The target is a sulfurtransferase from Alphaproteobacteria: MSLIYADDLAPDAALKCLLEDSSTYLIDVRTKAETIFVGVPQLSNLENGVDLSEKYCLIEWQLFPSMQTNDSFIDELSARLDKWRSHDGVEAADRVLLFLCRSGVRSAYAADVATKMGCNKSYNISGGFEGDVNDGGHRSHLSGWKFTGLPWSQ

The starting design is a 64-residue minibinder: HLTIAERIFELVKKKLPGYSEKLLEKIKNFLDSKVKDNKELFKDEEDIEKQAEDIVKFTRENAK

The predicted pose of the binder on its target:
């Protein structure tokens, strides 16, 4: 099955978008358990006192522990889009959305759904937060937000 | 000698009686994976009980 979204972006390119475009949002689609046990991107206390923490949100693509699809994903994203448009007047087709998961798989599916909802500038963050598994069975050694050295916290 | 992940899982298992072995196996695999790759995040022994409680909470919220 072919997924349709604007493009894959490396984590550092995604952070650059957040810094340069005030209407861009970072959407973490991991489970709540993952955010607690692994950590999250740190968008506060950035260089020059920049604080982008309001640009991060969690909308779970799958639910821990079964990992079944979150039937409310579209409704949750739609509610966020309405709230953001009410605040800044940017329409869904013109808003950049950056989707993040563990390794880039769930977030590609989330970006495809967002595109079908009319969010034409939906991007998948390649490698996700933790990155792909290396030959030794360990993550964050080849790709991902953590491997790239971007700020994160637990 | 139990790993941190095994210690958390044993507490979770005791608090979730009646859940299927398949679901409990998914929880165990989650813990093994996250601790294996994120050992620096699991350095406080006092957090084991809190982490088990979080897992139990999320499981009850999302499972039937």
């Amino acid at each position: 099955m072919s997924l349709i979204y604007a493009d894959d972006l490396a984590p550092d390119a995604a952070l650059k978008c957040l810094l340069e475009d005030s209407s861009t949002y970072l959407i973490d689609v991991r489970t709540k358990a993952e955010t607690i046990f692994v950590g999250v991107p740190q968008l506060s206390n950035l260089e020059n006192g920049v604080d982008l923490s309001e640009k991060y949100c969690l909308i779970e693509w799958q639910l821990f522990p079964s990992m079944q699809t979150n039937d409310s994903f579209i409704d949750e994203l739609s509610a966020r889009l309405d709230k953001w448009r009410s605040h800044d007047g940017v329409e869904a087709a013109d808003r950049v959305l950056l989707f993040l998961c563990r390794s880039g798989v769930r977030s590609a599916y989330a970006a495809d759904v967002a595109t079908k909802m009319g969010c034409n500038k939906s991007y998948n963050i390649s490698g996700g937060f933790e990155g792909d598994v290396n030959d030794g069975g360990h993550r964050s050694h080849l790709s991902g937000w953590k491997f790239t050295g971007l700020p994160w916290s637990q | 000698h139990l790993t941190i992940a095994e210690r958390i899982f044993e507490l979770v298992k005791k608090k979730l009686p009646g859940y299927s072995e398949k679901l409990l196996e998914k929880i165990k695999n989650f813990l093994d994976s996250k601790v294996k790759d994120n050992k620096e995040l699991f350095k406080d022994e006092e957090d084991i009980e809190k982490q088990a409680e979080d897992i139990v909470k999320f499981t009850r919220e999302n499972a039937k």

The site on the target centers on a largely nonpolar patch, formed by A33, I36, F37 and V38 in a helix and F64 and P65 in a loop. Nearby lie the target's polar E34, R102, E130, H138 and K146. The binder covers this surface with its second and third helices and the loop between them.

All structures and outcomes here are computed predictions, not measurements. Each variant mutates the working design, meaning the best binder so far, and is compared with it.

Does D37R leave binding unchanged? The binder's loop residue D37 hydrogen-bonds to the target's H138 and rests against R139. No, predicted binding goes down, and no reliable pose emerges. A long, positive side chain may be unwelcome so near the target's arginines.

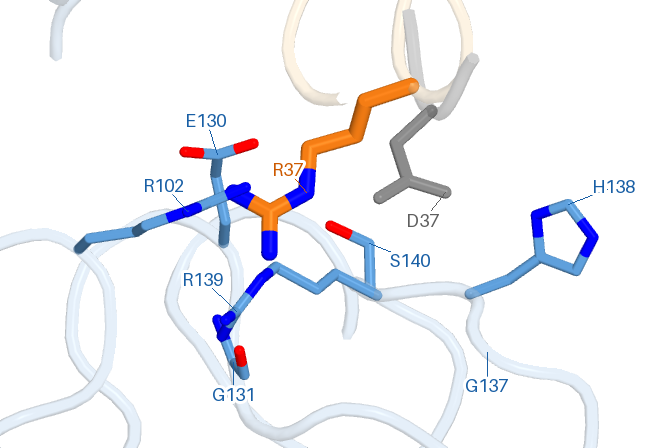
D37R, overlaid on the earlier pose near the target's R102, H138 and R139, with the old side chain gray, the new one orange and target residues blue. These views use one predicted model apiece and draw its polar contacts as dashes; the text counts only contacts that most of the models share.

Is L23M/L41M harmful or helpful to the complex? The binder's L23, in helix 2, touches the target's P65 and S66, while its loop residue L41 lies against the target's V38, W152 and Q154. Harmful, by prediction, with the binder's placement left uncertain. Methionine is nonpolar but more flexible than leucine and may fit less snugly, though either mutation could be responsible.

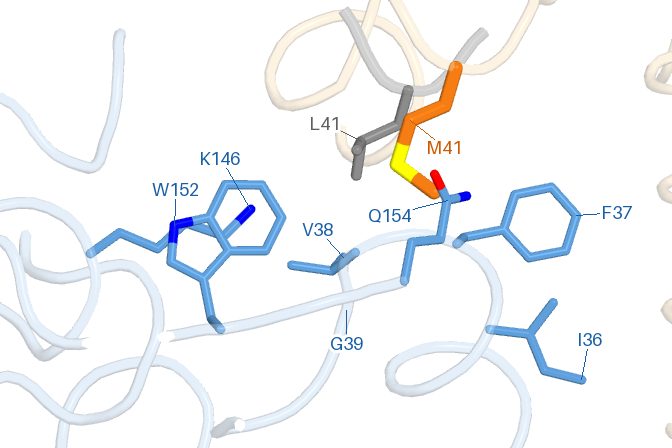
L41M, overlaid on the earlier pose beside the target's V38, W152 and Q154.

Is there any benefit from D37E, which lengthens the acid that meets the target's H138 and R139? None; it is a predicted liability, and the complex cannot be placed with confidence. Since glutamate keeps the charge and still fares worse, aspartate's short reach probably matters here.

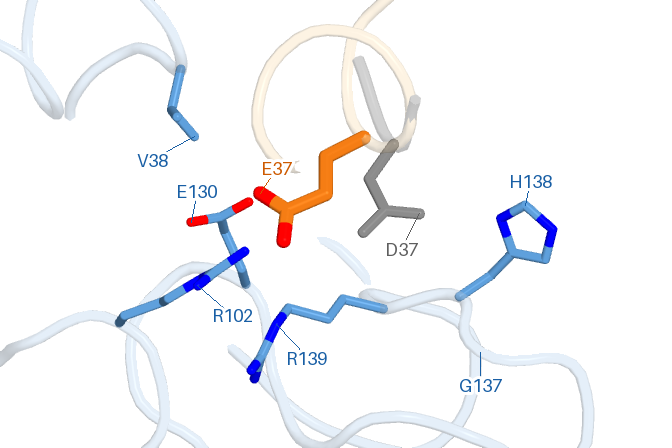
D37E, overlaid on the earlier pose near the target's H138 and R139.

Would an I27V/F58L variant lose grip on the target? The binder's I27, in helix 2, touches the target's F64 and P65, and its F58, in helix 3, covers the target's K32, A33, I36 and F64. Yes, its grip is expected to loosen, and no dependable pose is found. Shrinking both side chains may leave the target's F64 poorly covered, but their effects cannot be separated.

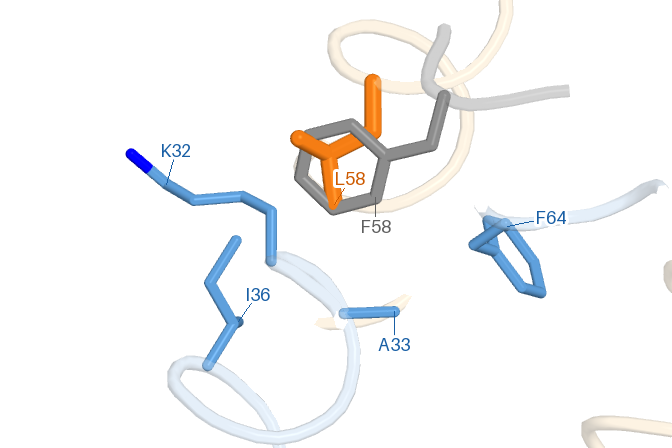
F58L, with the target's K32, A33, I36 and F64.

Does I27Y/L41N improve binding? It replaces the binder's isoleucine at the target's F64 and P65, and its leucine at the target's V38, W152 and Q154. No, predicted binding is worse, and the pose is unresolved. Tyrosine may crowd the first spot, or asparagine may be too polar for the second.

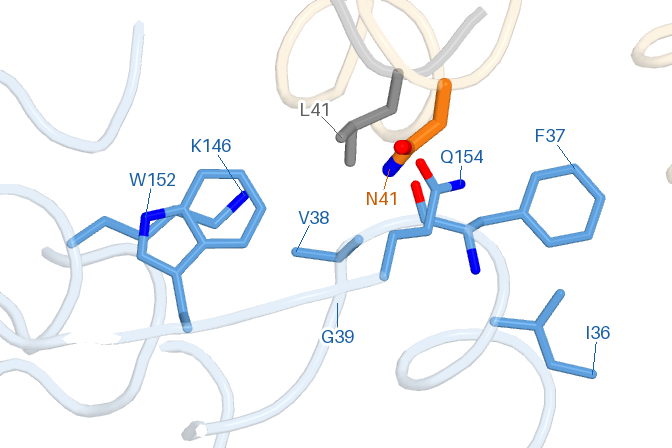
L41N, overlaid on the earlier pose beside the target's V38, W152 and Q154.

Where does L31I/N38K stand relative to the working design? The binder's L31, in helix 2, touches the target's F37, and its loop residue N38 lies on the target's V38 while hydrogen-bonding to E130 and K146. Behind it in predicted binding, without a trustworthy pose. An amide can both donate and accept hydrogen bonds, whereas lysine only donates and could repel the target's K146. The altered branching at binder position 31 may also contribute.

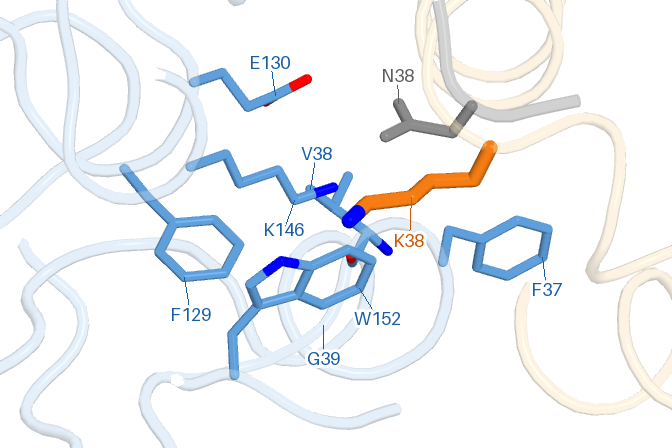
N38K, overlaid on the earlier pose near the target's V38, E130 and K146.

Does L23F, replacing the leucine against the target's P65 and S66, leave binding unchanged? No, computed binding falls, and the binder finds no convincing position. With this mutation standing alone, a reasonable inference is that an aromatic ring is too bulky for this edge of the site.

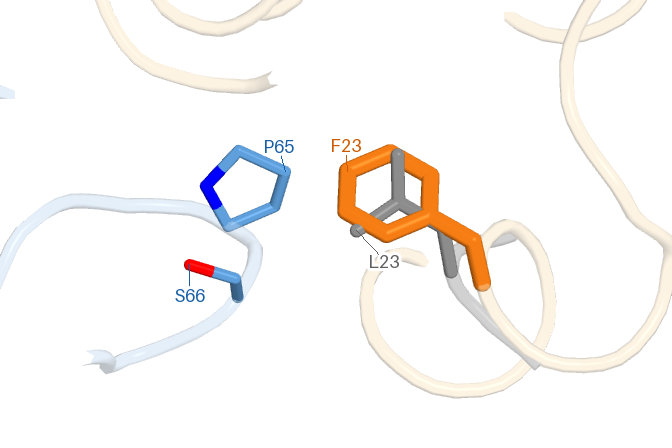
L23F, overlaid on the earlier pose beside the target's P65 and S66.

Is K34I harmful or helpful? The binder's K34, in helix 2, lies across the target's E34, F37 and V38, forms salt bridges with E34 and E130, and sits near the like charge of R102. Harmful, according to the prediction. With no reliable pose to inspect, it is unclear whether losing lysine or accommodating isoleucine is the problem.

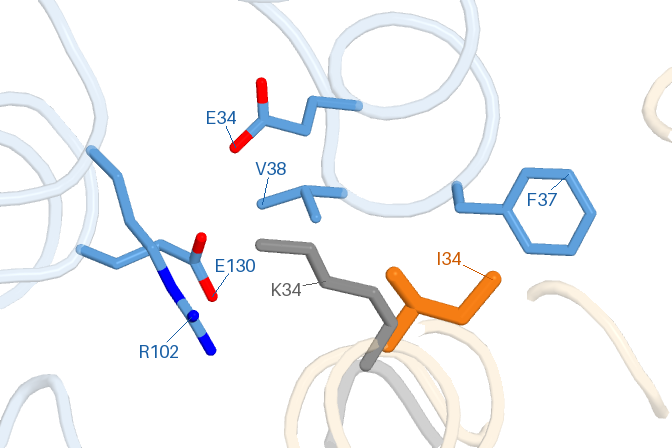
K34I, overlaid on the earlier pose among the target's E34, F37, V38, R102 and E130.

Does any benefit come from F30Y/I55V? The binder's F30, in helix 2, nestles among the target's A33, E34, F37 and F64, and its I55, in helix 3, touches the target's F37 and F64. None; the pair is a predicted liability, with an uncertain pose. The added hydroxyl may be hard to bury, or the smaller valine may leave a gap.

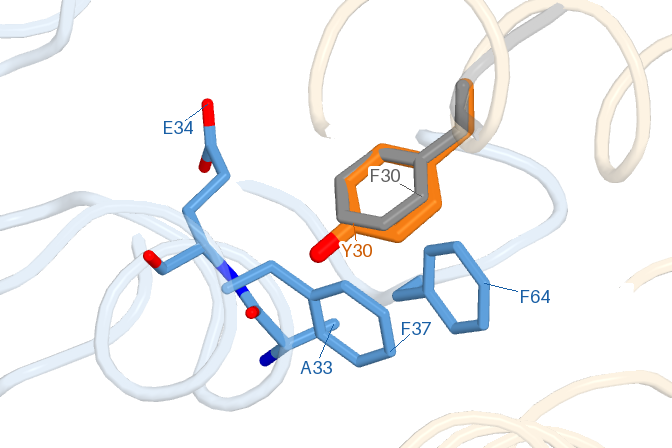
F30Y, overlaid on the earlier pose among the target's A33, E34, F37 and F64.

If L23Q/L41I were made, would the binder lose grip? These leucines meet the target's P65 and S66, and its V38, W152 and Q154, respectively. Yes, the modelled grip loosens, and no clear pose results. Isoleucine branches closer to the backbone and may fit position 41 poorly, but the glutamine could equally be at fault.

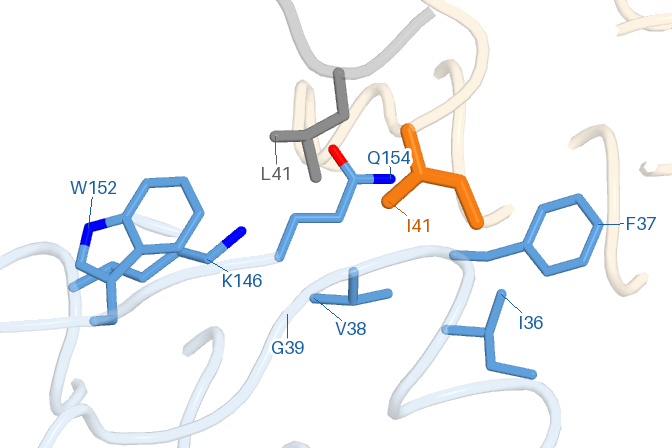
L41I, overlaid on the earlier pose beside the target's V38, W152 and Q154.

Does F30W/L41P improve binding? It changes the binder's ring between the target's A33, E34, F37 and F64, and its leucine against the target's V38, W152 and Q154. No, binding is predicted to worsen, and the arrangement is in doubt. Tryptophan may overfill its space, or proline may distort the binder's loop.

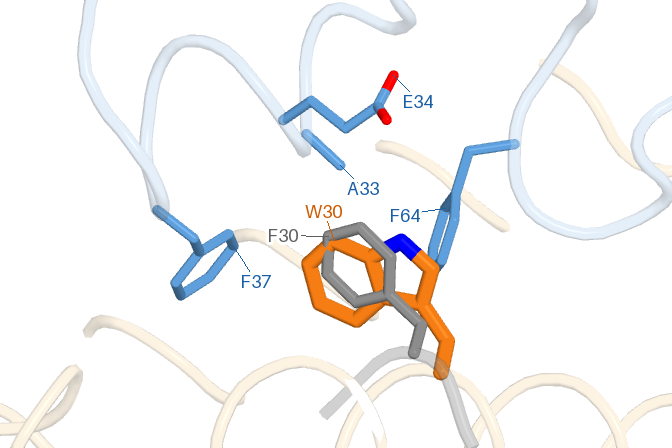
F30W, with the target's A33, E34, F37 and F64.

Where does K26Q/K34V stand against the working design? The binder's K26, in helix 2, touches the target's S66 and hydrogen-bonds to its backbone; the binder's K34 lies on the target's E34, F37 and V38 and pairs with E34 and E130. Far ahead in predicted binding, so it becomes the working design.

The binder's Q26 keeps the same contacts, while its V34 gives up the salt bridges and rests on the target's F37 and V38. A compact nonpolar group may suit that surface and avoid repulsion from the target's R102. This pair alone cannot assign the credit, and the contacts do not explain why isoleucine fared so differently.

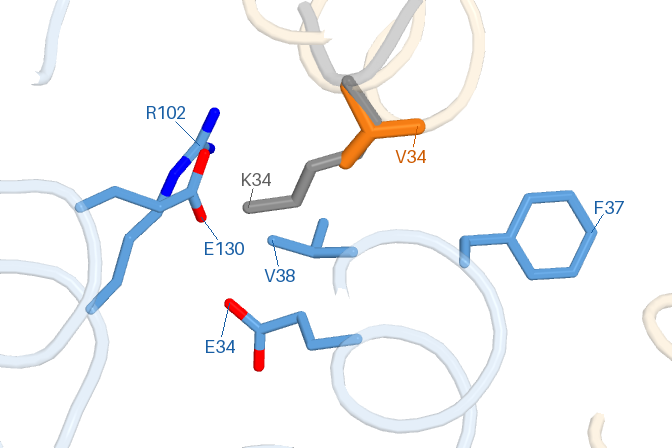
K34V, with the target's E34, F37, V38, R102 and E130.

Does Q51K, at a helix 3 glutamine touching the target's F37, leave binding unchanged? No, predicted binding goes up, and the mutation is kept.

The binder's K51 reaches the target's I36 as well as F37, and the binder's I8 and V35 now also meet F37. The binder's D37 trades a salt bridge with the target's R102 for a hydrogen bond to H138. At the target's S66, the binder loses its L23 contact and Q26 hydrogen bond. The gain may reflect fuller coverage of the nonpolar patch, helped by lysine's hydrocarbon stem.

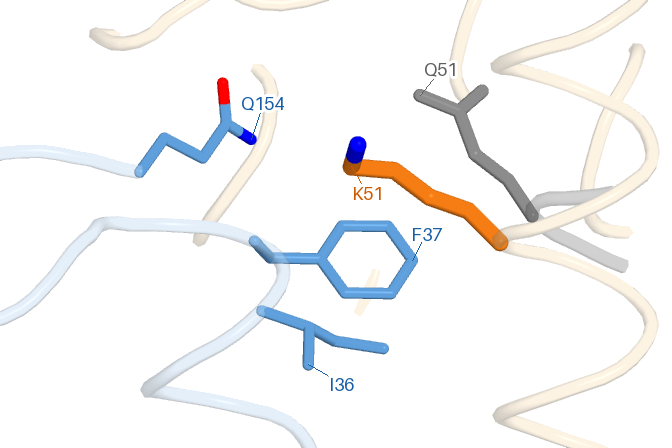
Q51K, with the target's I36, F37 and Q154.

Is L23T/I55L harmful or helpful? In the working design, the binder's L23 touches the target's P65, and its I55 touches the target's F37 and F64. Helpful, by prediction, and both mutations are carried forward.

The binder's T23 only grazes the target's P65, while its L55 adds the target's A33 to the earlier contacts. The binder's Q26 gains contact with the target's P65 and its N38 hydrogen-bonds to the target's E130, though its V35 leaves F37. Leucine may fill the central patch better and generally favors helices, but neither mutation is tested alone.

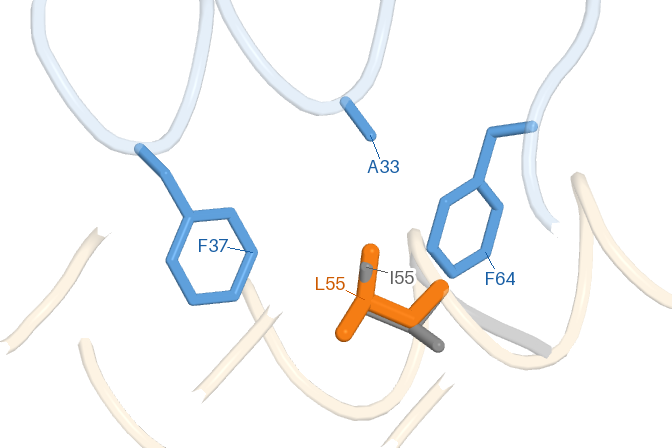
I55L, with the target's A33, F37 and F64.

Is there any benefit from V34K, which puts lysine back where valine rests on the target's F37 and V38? None; it is a large predicted liability, and valine stays.

The pose shifts, and the binder's K34 lands against the target's F64. The hydrogen bonds from the binder's S33 backbone to the target's R102, and from its N38 to the target's E130, disappear. This reversal isolates position 34, suggesting that valine helps seat the binder and supplied much of the earlier gain.

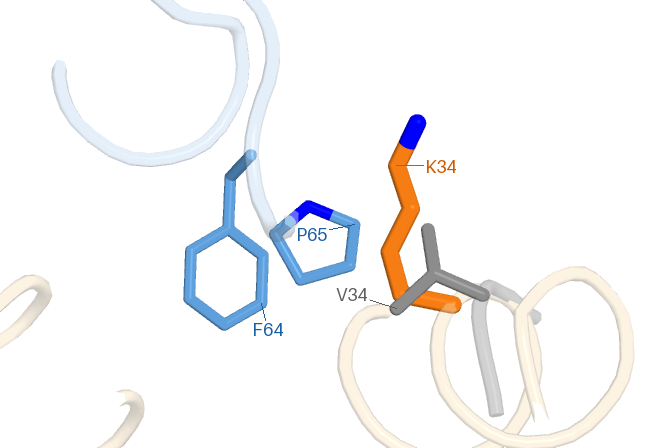
V34K, with the old binder overlaid on the new pose near the target's F64 and P65.

Would F58I cost the binder its grip, given that the ring covers the target's K32, A33, I36 and F64? No, the predicted grip stays about the same, and the working design is retained. Isoleucine loses the target's I36 but keeps the rest, and the binder's N62 slips off the target's L63. An aromatic ring therefore seems dispensable here.

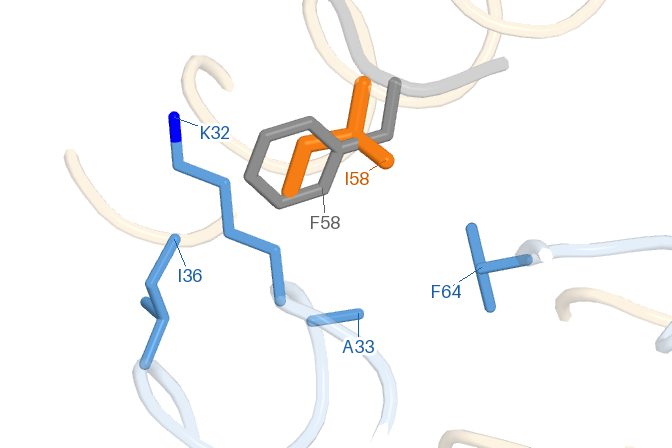
F58I, with the target's K32, A33, I36 and F64.

Does S33D/F58I improve binding? The binder's S33, in helix 2, hydrogen-bonds to the target's R102 through side chain and backbone, and its F58 covers the target's K32, A33, I36 and F64. No, it is roughly neutral in the prediction, and neither mutation is kept.

The binder's D33 forms a salt bridge with the target's R102, while its I58, L55 and N62 lose the target's I36, A33 and L63, respectively. Since F58I alone is also neutral, the salt bridge appears worth about as much as the hydrogen bonds it replaces.

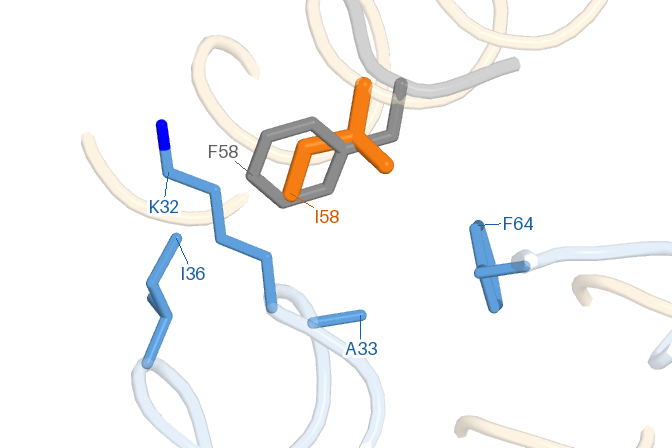
The F58I mutation of S33D/F58I, with the target's K32, A33, I36 and F64.

The best design overall carries L23T/K26Q/K34V/Q51K/I55L: HLTIAERIFELVKKKLPGYSEKTLEQIKNFLDSVVKDNKELFKDEEDIEKKAEDLVKFTRENAK

Its interface is modelled with confidence, and it is predicted to bind far better than the starting design.

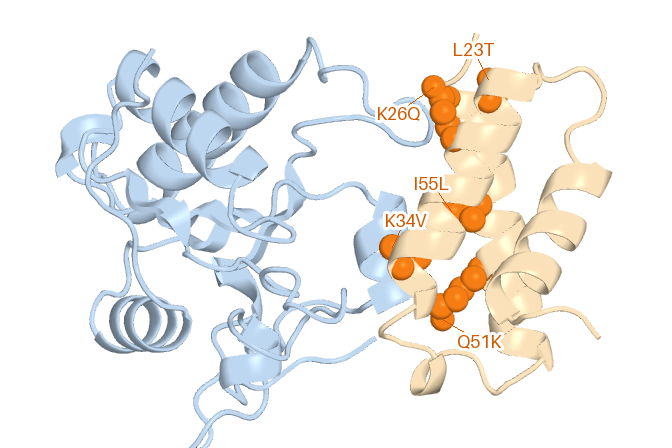
The final complex, with the target pale blue, the binder pale orange and side chains that differ from the start as orange spheres.

For this target, the predictions favor close nonpolar coverage of its A33, F37, V38 and F64. The binder supplies this with I27, F30, L31, V34, L41, F42 and L55, helped by the stem of K51. Valine at binder position 34 has the strongest support, outperforming lysine despite the lost salt bridges. Position 58 accepts phenylalanine or isoleucine, while position 23 seems to need little contact.

Around that patch, the predictions favor short polar binder side chains: serine or aspartate at 33 for the target's R102, aspartate at 37 for its H138, and asparagine at 38 for its E130 and K146. They disfavor lysine or isoleucine at binder position 34, arginine or glutamate at 37, and phenylalanine at 23. Larger rings at 30 and replacements at 27, 31, 38 and 41 also accompany predicted losses, but only in paired mutations, so those cautions are less certain.